Replacements in a nanobody modelled against an asterid KHA domain-containing protein

Target, a KHA domain-containing protein from asterids: MMAEKAYKRKCTVYPFHPWDRKDNTKHGVVLWVPHSIEALVESAVEHLKVSMDSFLFLTEDAAKILDVNMICDNQKLYLITESQ

Starting nanobody, numbered sequentially along the chain: QVQLQESGGGLVQAGGSLRLSCAASGRTSGIFVTGWFRKAPGKEREFVAAINRSGDSTYYADSVKGRFAFSRDNAKNTVYLQMNSLKPEDTAVYYCVALARYRGDSGRRELDIYWGQGTQVTVSS

Predicted complex (target, then binder):
Amino acid sequence: MMAEKAYKRKCTVYPFHPWDRKDNTKHGVVLWVPHSIEALVESAVEHLKVSMDSFLFLTEDAAKILDVNMICDNQKLYLITESQ
Amino acid sequence: QVQLQESGGGLVQAGGSLRLSCAASGRTSGIFVTGWFRKAPGKEREFVAAINRSGDSTYYADSVKGRFAFSRDNAKNTVYLQMNSLKPEDTAVYYCVALARYRGDSGRRELDIYWGQGTQVTVSS
Repeated sequence: MMAEKAYKRKCTVYPFHPWDRKDNTKHGVVLWVPHSIEALVESAVEHLKVSMDSFLFLTEDAAKILDVNMICDNQKLYLITESQ
Repeated sequence: QVQLQESGGGLVQAGGSLRLSCAASGRTSGIFVTGWFRKAPGKEREFVAAINRSGDSTYYADSVKGRFAFSRDNAKNTVYLQMNSLKPEDTAVYYCVALARYRGDSGRRELDIYWGQGTQVTVSS
């Protein structure tokens, strides 16, 4: 069996849009990239204490991330929720 | 759900000024952030400026601070980017963007980002 950690990726999720340059790096969380966007949102909500009503993941240049397979290892992601 | 139309691009000499406009239509009441990105050939797309709906939070890339100014006309659903002291490195296609939320057919709220078609700004020396 291939060890799961050999293929695991990590990302850092920030609870704000990518152009908010306040130094809130201590409010971001490093998460394992799960098998689905929904699971990633669930994990991020738990650790960031944000609303789950609706969400959008953006890269730093504001491209949408819709599929976890598009997340690179050590990727920074910006979680946009209604509470913004 | 939201359509964005940029205008005001063109050719200008270094040191000159341009004002870009971005008119929004469709479900504009859902827009909570409007902004500008730019893409120059051979470079990655980069953030320029953004403003929230209330206008009390305005963000600028360091490269444009003090030269570019955001404003808006809520009655016309239009935002403006006043670009002063333009430099050749400001040459790019400028894209208006909006973050907006809407309700889908199930009544669930959804967030999305919307992009305009872009307007070319060329700054000659």

All structures and binding outcomes below came from computational prediction, and none was measured.

Variant 1. Ala50→Leu/Ile113→Arg was made in the starting nanobody, the initial lead. Ala50, in CDR2, lay against target Trp19, and Ile113, in CDR3, touched target Leu56, Leu58 and Lys64. The variant ranked far lower and was dropped. It could not be placed reliably on the target. A charged arginine may have been unsuitable beside leucines and a lysine, although either replacement could have been responsible.

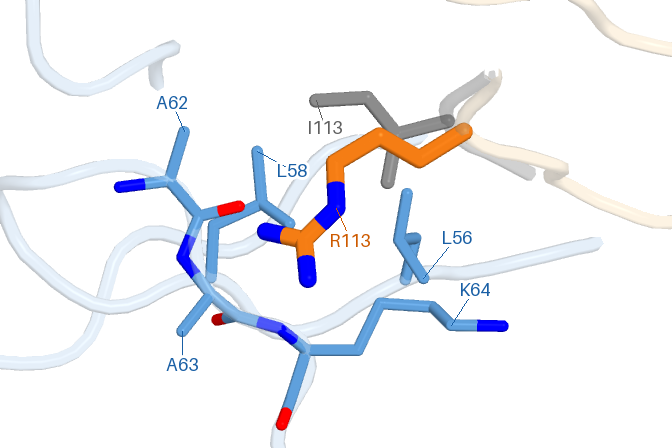
Ile113→Arg overlaid on the earlier pose near target Leu56, Leu58 and Lys64, with the old side chain gray, the new one orange and target residues blue. Only one of the repeated predictions is pictured each time, with dashes for its possible hydrogen bonds; the text goes by what most predictions agree on, which may be fewer bonds.

Variant 2. Leu99→Tyr/Arg101→Lys changed CDR3, where Leu99 rested on target Trp19 and Arg101 grazed target Glu82. The pair was predicted to weaken binding and was not kept. Tyr99 reached target His17 and Leu58 as well as Trp19, while Lys101 remained marginal. Binder Tyr59 lost target Asp20 and binder Ile113 lost Leu58, suggesting that the larger ring gained contacts at the expense of other residues.

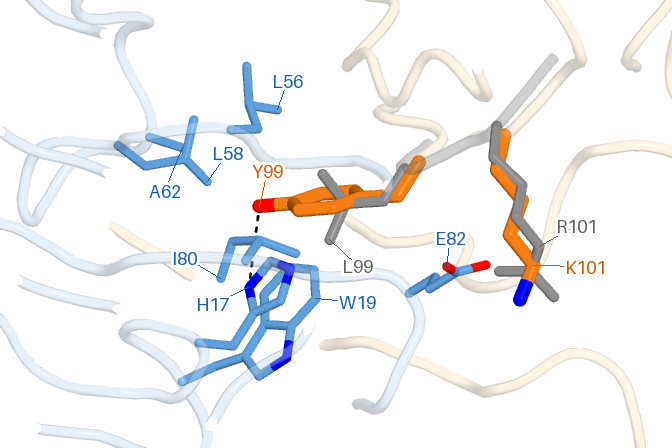
Leu99→Tyr/Arg101→Lys with target His17, Trp19, Leu58 and Glu82.

Variant 3. In Val33→Thr/Asp56→Ser/Leu111→Lys, Val33 of CDR1 had touched target Trp19, Asp56 of CDR2 had no stable partner, and Leu111 of CDR3 had covered target Leu56, Ile80 and Thr81. This variant ranked higher and became the current lead. Thr33 only brushed Trp19, and Ser56 remained free. Lys111 lay along target Ser54, Leu56 and Glu82, hydrogen-bonded to the Ile80 backbone and formed a salt bridge with Glu82. Binder Arg101 also paired with Glu82, binder Arg109 switched from Glu82 to target Asp53, and binder Ile113 lost Leu56 and Lys64. Lysine plausibly suited the site by combining a nonpolar stem with a charged tip, but its contribution was not isolated.

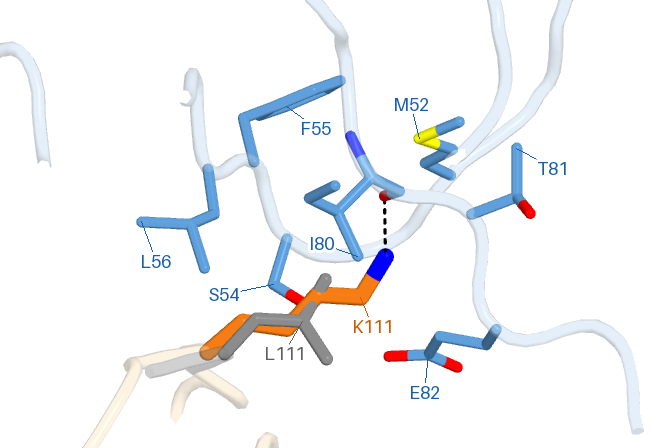
Leu111→Lys with target Ser54, Leu56, Ile80 and Glu82.

Variant 4. Tyr59→His/Glu110→Tyr/Lys111→Tyr altered Tyr59 of CDR2, which lay against target Trp19 and Asp20, Glu110 of CDR3, which skimmed target Ser54, and the newly introduced Lys111. It ranked below the current lead. His59 retained Trp19 and hydrogen-bonded to Asp20, and Tyr110 stayed peripheral. Tyr111 covered much the same surface as lysine but lacked its backbone hydrogen bond and salt bridge, a possible source of the decline.

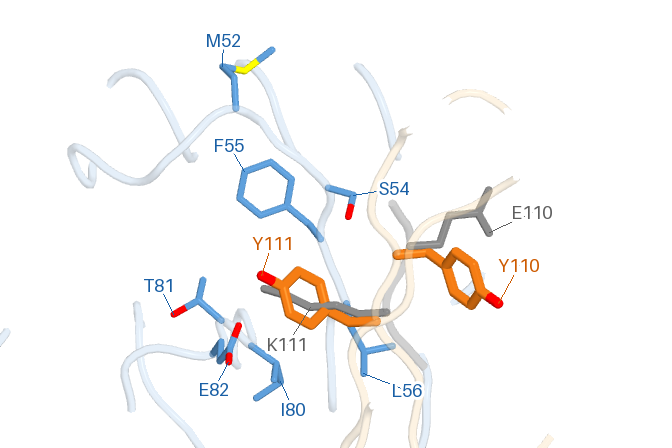
Lys111→Tyr/Glu110→Tyr with target Ser54, Leu56, Thr81 and Glu82.

Variant 5. Ala50→Trp/Arg101→Tyr replaced the alanine beside target Trp19 and the arginine paired with target Glu82. Predicted binding weakened, and the lead was unchanged. Trp50 touched target His17 and Trp19, and Tyr101 hydrogen-bonded to Glu82. However, binder Leu99 lost Trp19, Arg109 lost its packing against target Asp53, and Lys111 lost its packing against Glu82. The bulky rings may have disturbed the existing fit.

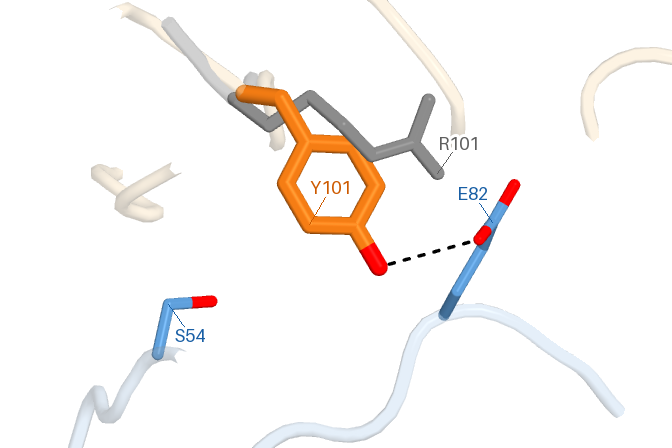
Arg101→Tyr with target Ser54 and Glu82.

Variant 6. Ser56→Tyr/Lys111→Ala combined a CDR2 position lacking steady contacts with the lysine that reached target Ser54, Leu56, Ile80 and Glu82. The variant ranked lower and was set aside. Tyr56 found no partner, and Ala111 touched only target Leu56. Binder Arg109 regained its salt bridge with Glu82, but this apparently did not offset the shortening of residue 111.

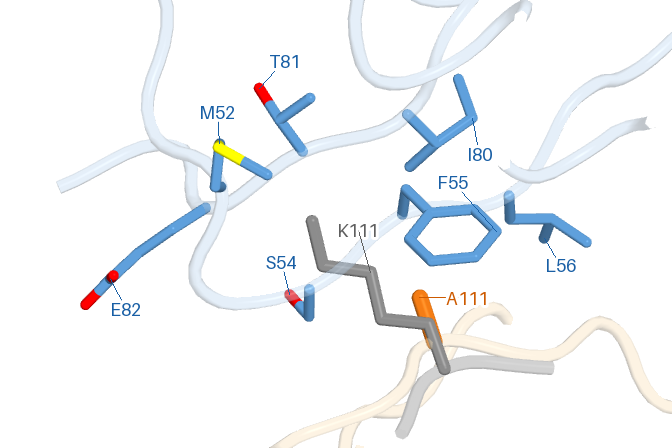
Lys111→Ala with target Ser54, Leu56, Ile80 and Glu82.

Variant 7. Ser54→Ile/Ser57→Gly changed CDR2 serines of the binder, neither of which consistently touched the target. The pair was predicted to weaken binding greatly and was discarded. No dependable complex emerged. The contacts did not explain this, although isoleucine and glycine could have altered the shape of the loop.

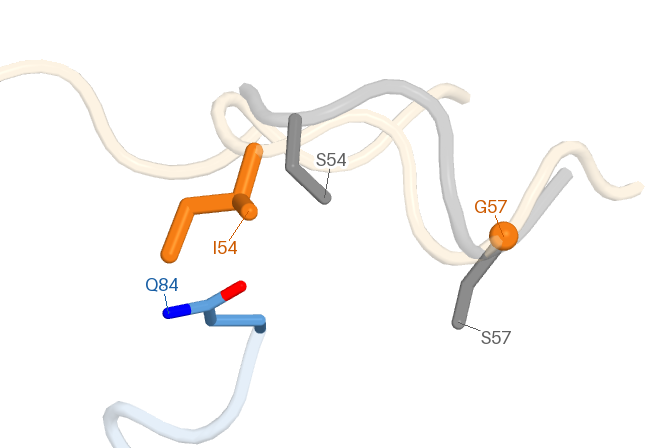
Ser57→Gly/Ser54→Ile overlaid on the earlier pose near target Gln84.

Variant 8. Ser57→Lys/Arg108→Gln involved a CDR2 residue and a CDR3 residue, both without lasting target contacts. It was predicted to strengthen binding and became the current lead. Neither new side chain engaged the target, but a salt bridge appeared between binder Asp62 and target Lys22. Any benefit was probably indirect and could not be assigned to either replacement.

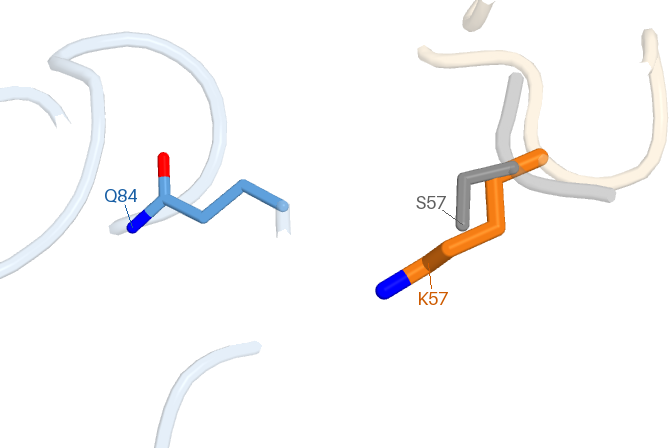
Ser57→Lys near target Gln84.

Variant 9. Glu110→Lys/Lys111→Phe was made in the new lead, where Glu110 grazed target Ser54, and Lys111 hydrogen-bonded to the target backbone at Ser54 and Ile80 while touching Leu56 and Glu82. A lower ranking left the lead in place. Lys110 stayed marginal, and Phe111 lay against target Leu56, Ile80, Thr81 and Glu82. The ring cannot donate hydrogen bonds, so nonpolar coverage alone seemed insufficient here.

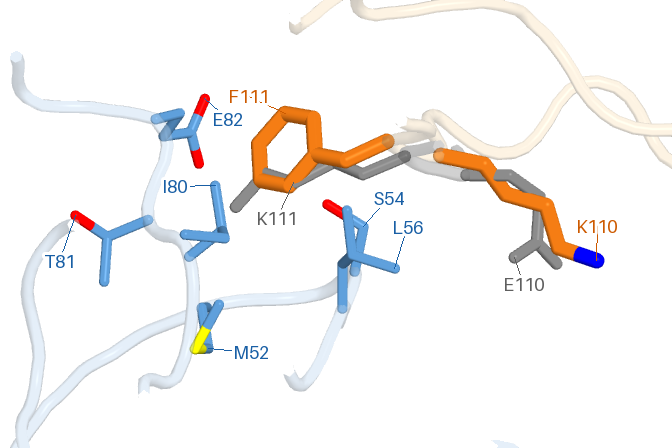
Lys111→Phe/Glu110→Lys with target Ser54, Leu56, Ile80 and Glu82.

Variant 10. Arg101→Tyr/Ile113→Leu exchanged the arginine bridging to target Glu82 and the isoleucine resting on target Leu58. The variant ranked lower and was not carried forward. Tyr101 hydrogen-bonded to the backbone of target Glu82 and Ser83, Leu113 shifted from Leu58 to target Ala62 and Lys64, and binder Arg109 lost packing against target Asp53. The branching of isoleucine may have fitted Leu58 better, but Tyr101 had also accompanied the decline in variant 5.

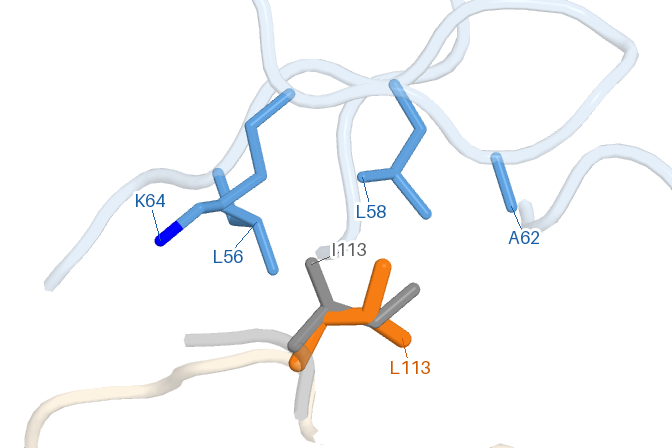
Ile113→Leu with target Leu58, Ala62 and Lys64.

Variant 11. Gly104→Asp/Lys111→Val affected a CDR3 glycine with no regular partner and the lysine bonded to the target backbone. Binding was predicted to weaken, so neither was retained. Asp104 made no steady contact. Val111 touched target Leu56 and Glu82 without the hydrogen bonds, and new contacts from binder Arg101 and Arg109 to Glu82 apparently failed to compensate.

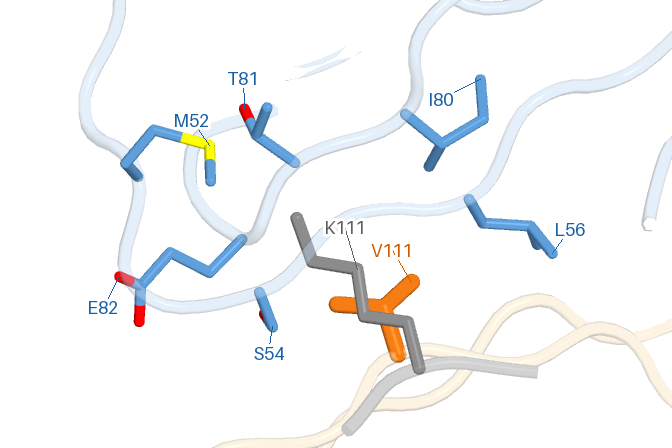
Lys111→Val with target Ser54, Leu56, Ile80 and Glu82.

Variant 12. Tyr59→Leu/Asp112→Asn replaced the ring lying against target Trp19 and Asp20, along with the CDR3 aspartate that formed a salt bridge with target Lys64. It ranked far below the current lead. Its position on the target was too uncertain to assign contacts. Loss of the aromatic ring, the negative charge or both may have been the cause.

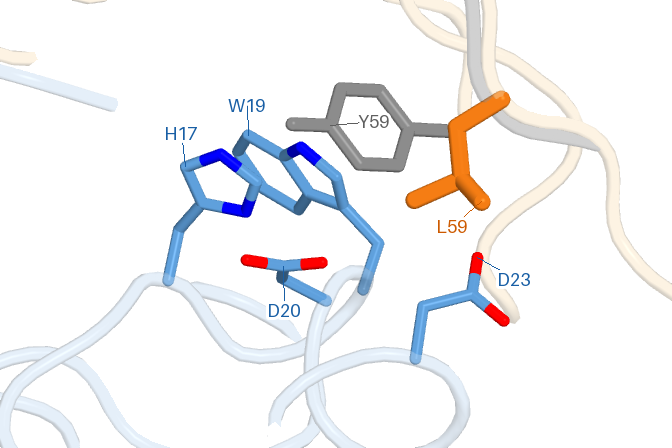
Tyr59→Leu overlaid on the earlier pose near target His17, Trp19 and Asp20.

Variant 13. In Ala50→Thr/Asn52→Asp/Asp112→Pro, Ala50 had touched target Trp19, Asn52 of CDR2 had brushed target Gln84, and Asp112 had paired with target Lys64. Predicted binding fell steeply, and the variant was dropped. No reliable binding arrangement was found. Proline removed the charge and would constrain the CDR3 backbone, though the CDR2 replacements may have contributed.

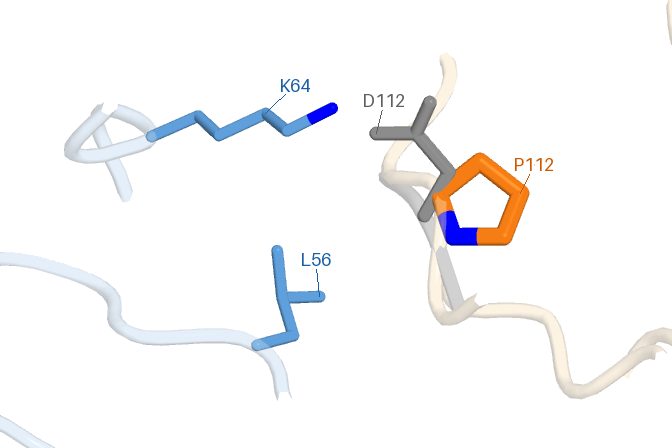
Asp112→Pro overlaid on the earlier pose near target Leu56 and Lys64.

Variant 14. Thr33→Pro/Leu99→Phe/Lys111→Asn changed Thr33 and Leu99, both then touching target Trp19, and the lysine bonded to the backbone of target Ser54 and Ile80. The combination ranked much lower and was abandoned. The modelled complex was too uncertain to interpret. Proline could have distorted CDR1, phenylalanine could have crowded Trp19, and asparagine may have been too short to substitute for lysine.

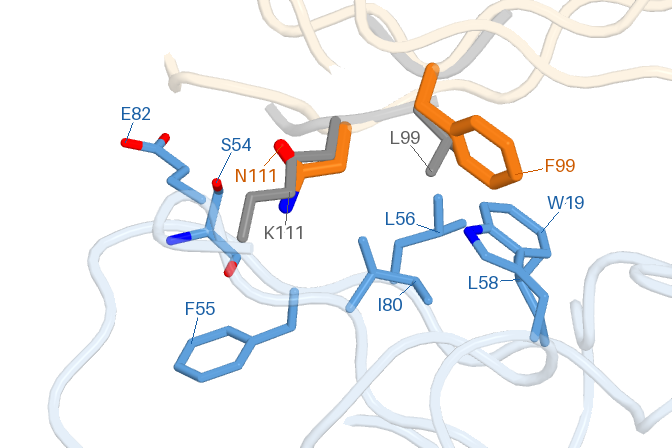
Lys111→Asn/Leu99→Phe overlaid on the earlier pose near target Trp19, Ser54, Leu56 and Ile80.

Variant 15. Arg101→Gln/Arg109→Gln neutralized CDR3 arginines that formed salt bridges with target Glu82 and Asp53, respectively. The variant ranked higher and took over as the current lead. Gln101 hydrogen-bonded to target Ser54 and touched Ser83, while Gln109 stayed against Asp53. Binder Phe32 and Lys111 also reached Ser83, and Lys111 gained a hydrogen bond to the Glu82 backbone. The salt bridges were therefore dispensable in the model, perhaps because the smaller amides let the target's C-terminal segment settle closer.

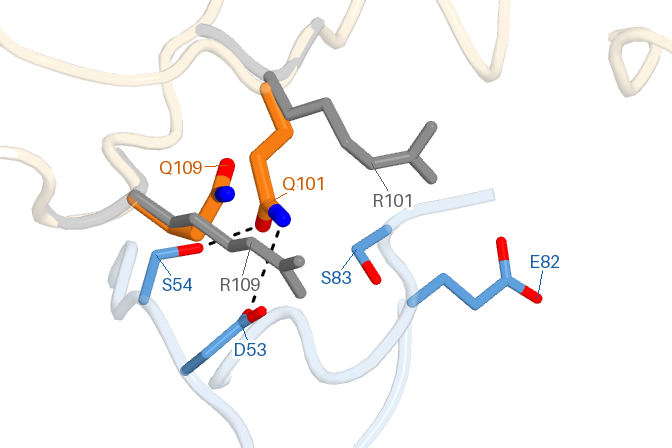
Arg101→Gln/Arg109→Gln with target Asp53, Ser54, Glu82 and Ser83.

Variant 16. Phe32→Met/Tyr59→Phe/Asp112→Glu altered Phe32 of CDR1, which covered target Ile80, Glu82, Ser83 and Gln84, Tyr59 beside target Trp19 and Asp20, and Asp112 opposite target Lys64. These conservative replacements were predicted to weaken binding sharply and were not kept. Phe59 and Glu112 preserved their predecessors' contacts, but Met32 only grazed Gln84. Binder Gln101 lost Ser83, and Lys111 lost its backbone hydrogen bonds. This suggested that the Phe32 ring supported the target's C-terminal segment, although it was not tested alone.

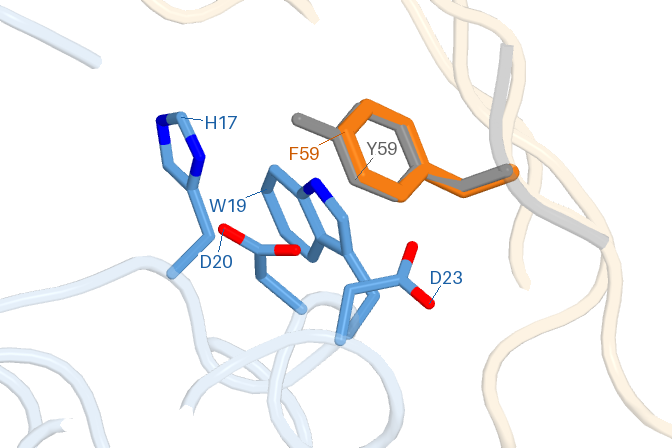
Tyr59→Phe with target His17, Trp19 and Asp20.

Variant 17. Tyr59→Trp/Lys111→Glu/Asp112→Tyr replaced the tyrosine beside target Trp19 and Asp20, the lysine bonded to the backbone of target Ile80 and Glu82, and the aspartate paired with target Lys64. It ranked far lower, leaving the lead unchanged. The nanobody could not be positioned with any certainty. Glutamate at 111 would face backbone carbonyls and an acidic side chain, and tyrosine at 112 could not form the salt bridge, so several causes were plausible.

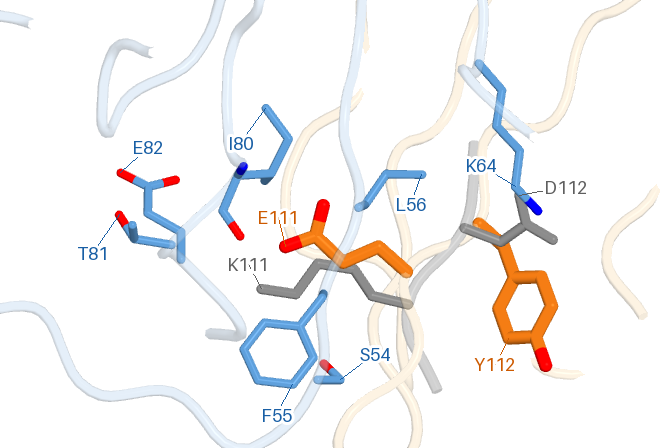
Lys111→Glu/Asp112→Tyr overlaid on the earlier pose near target Lys64, Ile80 and Glu82.

The best design overall was variant 15, which carried Val33→Thr/Asp56→Ser/Ser57→Lys/Arg101→Gln/Arg108→Gln/Arg109→Gln/Leu111→Lys. It ranked far above the starting nanobody, and its interface was predicted with confidence.

Final sequence: QVQLQESGGGLVQAGGSLRLSCAASGRTSGIFTTGWFRKAPGKEREFVAAINRSGSKTYYADSVKGRFAFSRDNAKNTVYLQMNSLKPEDTAVYYCVALAQYRGDSGQQEKDIYWGQGTQVTVSS

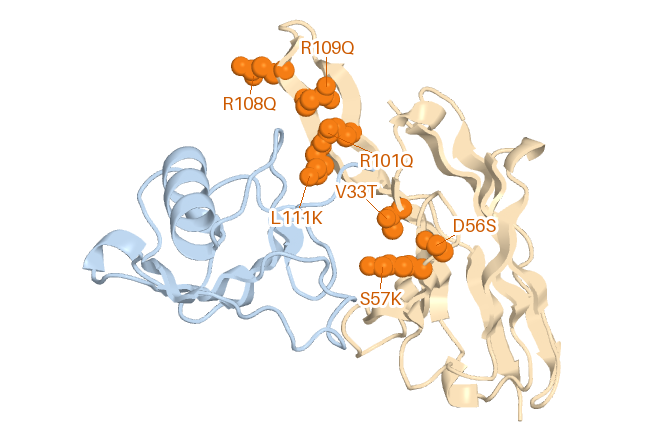
The whole final complex, with the target pale blue, the binder pale orange and side chains that differ from the start shown as orange spheres.

The predictions favored a binder that enclosed target Trp19 with aromatic side chains at Phe37, Phe47 and Tyr59 and aliphatic ones at Ala50 and Leu99. Along target residues 58 to 64, they favored binder Ile113 against Leu58 and the acidic Asp112 opposite Lys64. Framework residues, never varied, completed this side: binder Arg45 bonded to the target Asp61 backbone, and Phe37 and Trp115 touched target Ala62. At the target's C-terminal segment, the preferred binder residues were an aromatic Phe32 and a long hydrogen-bond donor, Lys111, which crossed target Leu56 to reach the backbone of Ile80 and Glu82. Neutral glutamines at binder positions 101 and 109 were together preferred to arginines, despite the acidic target residues nearby.

The predictions disfavored larger side chains at binder positions 50 and 99, tyrosine at 101, and short, aromatic or acidic residues at 111. Every variant that altered binder Phe32, Tyr59, Asp112 or Ile113 also ranked lower. Because replacements were always made in combination, these preferences remained inferences about individual positions.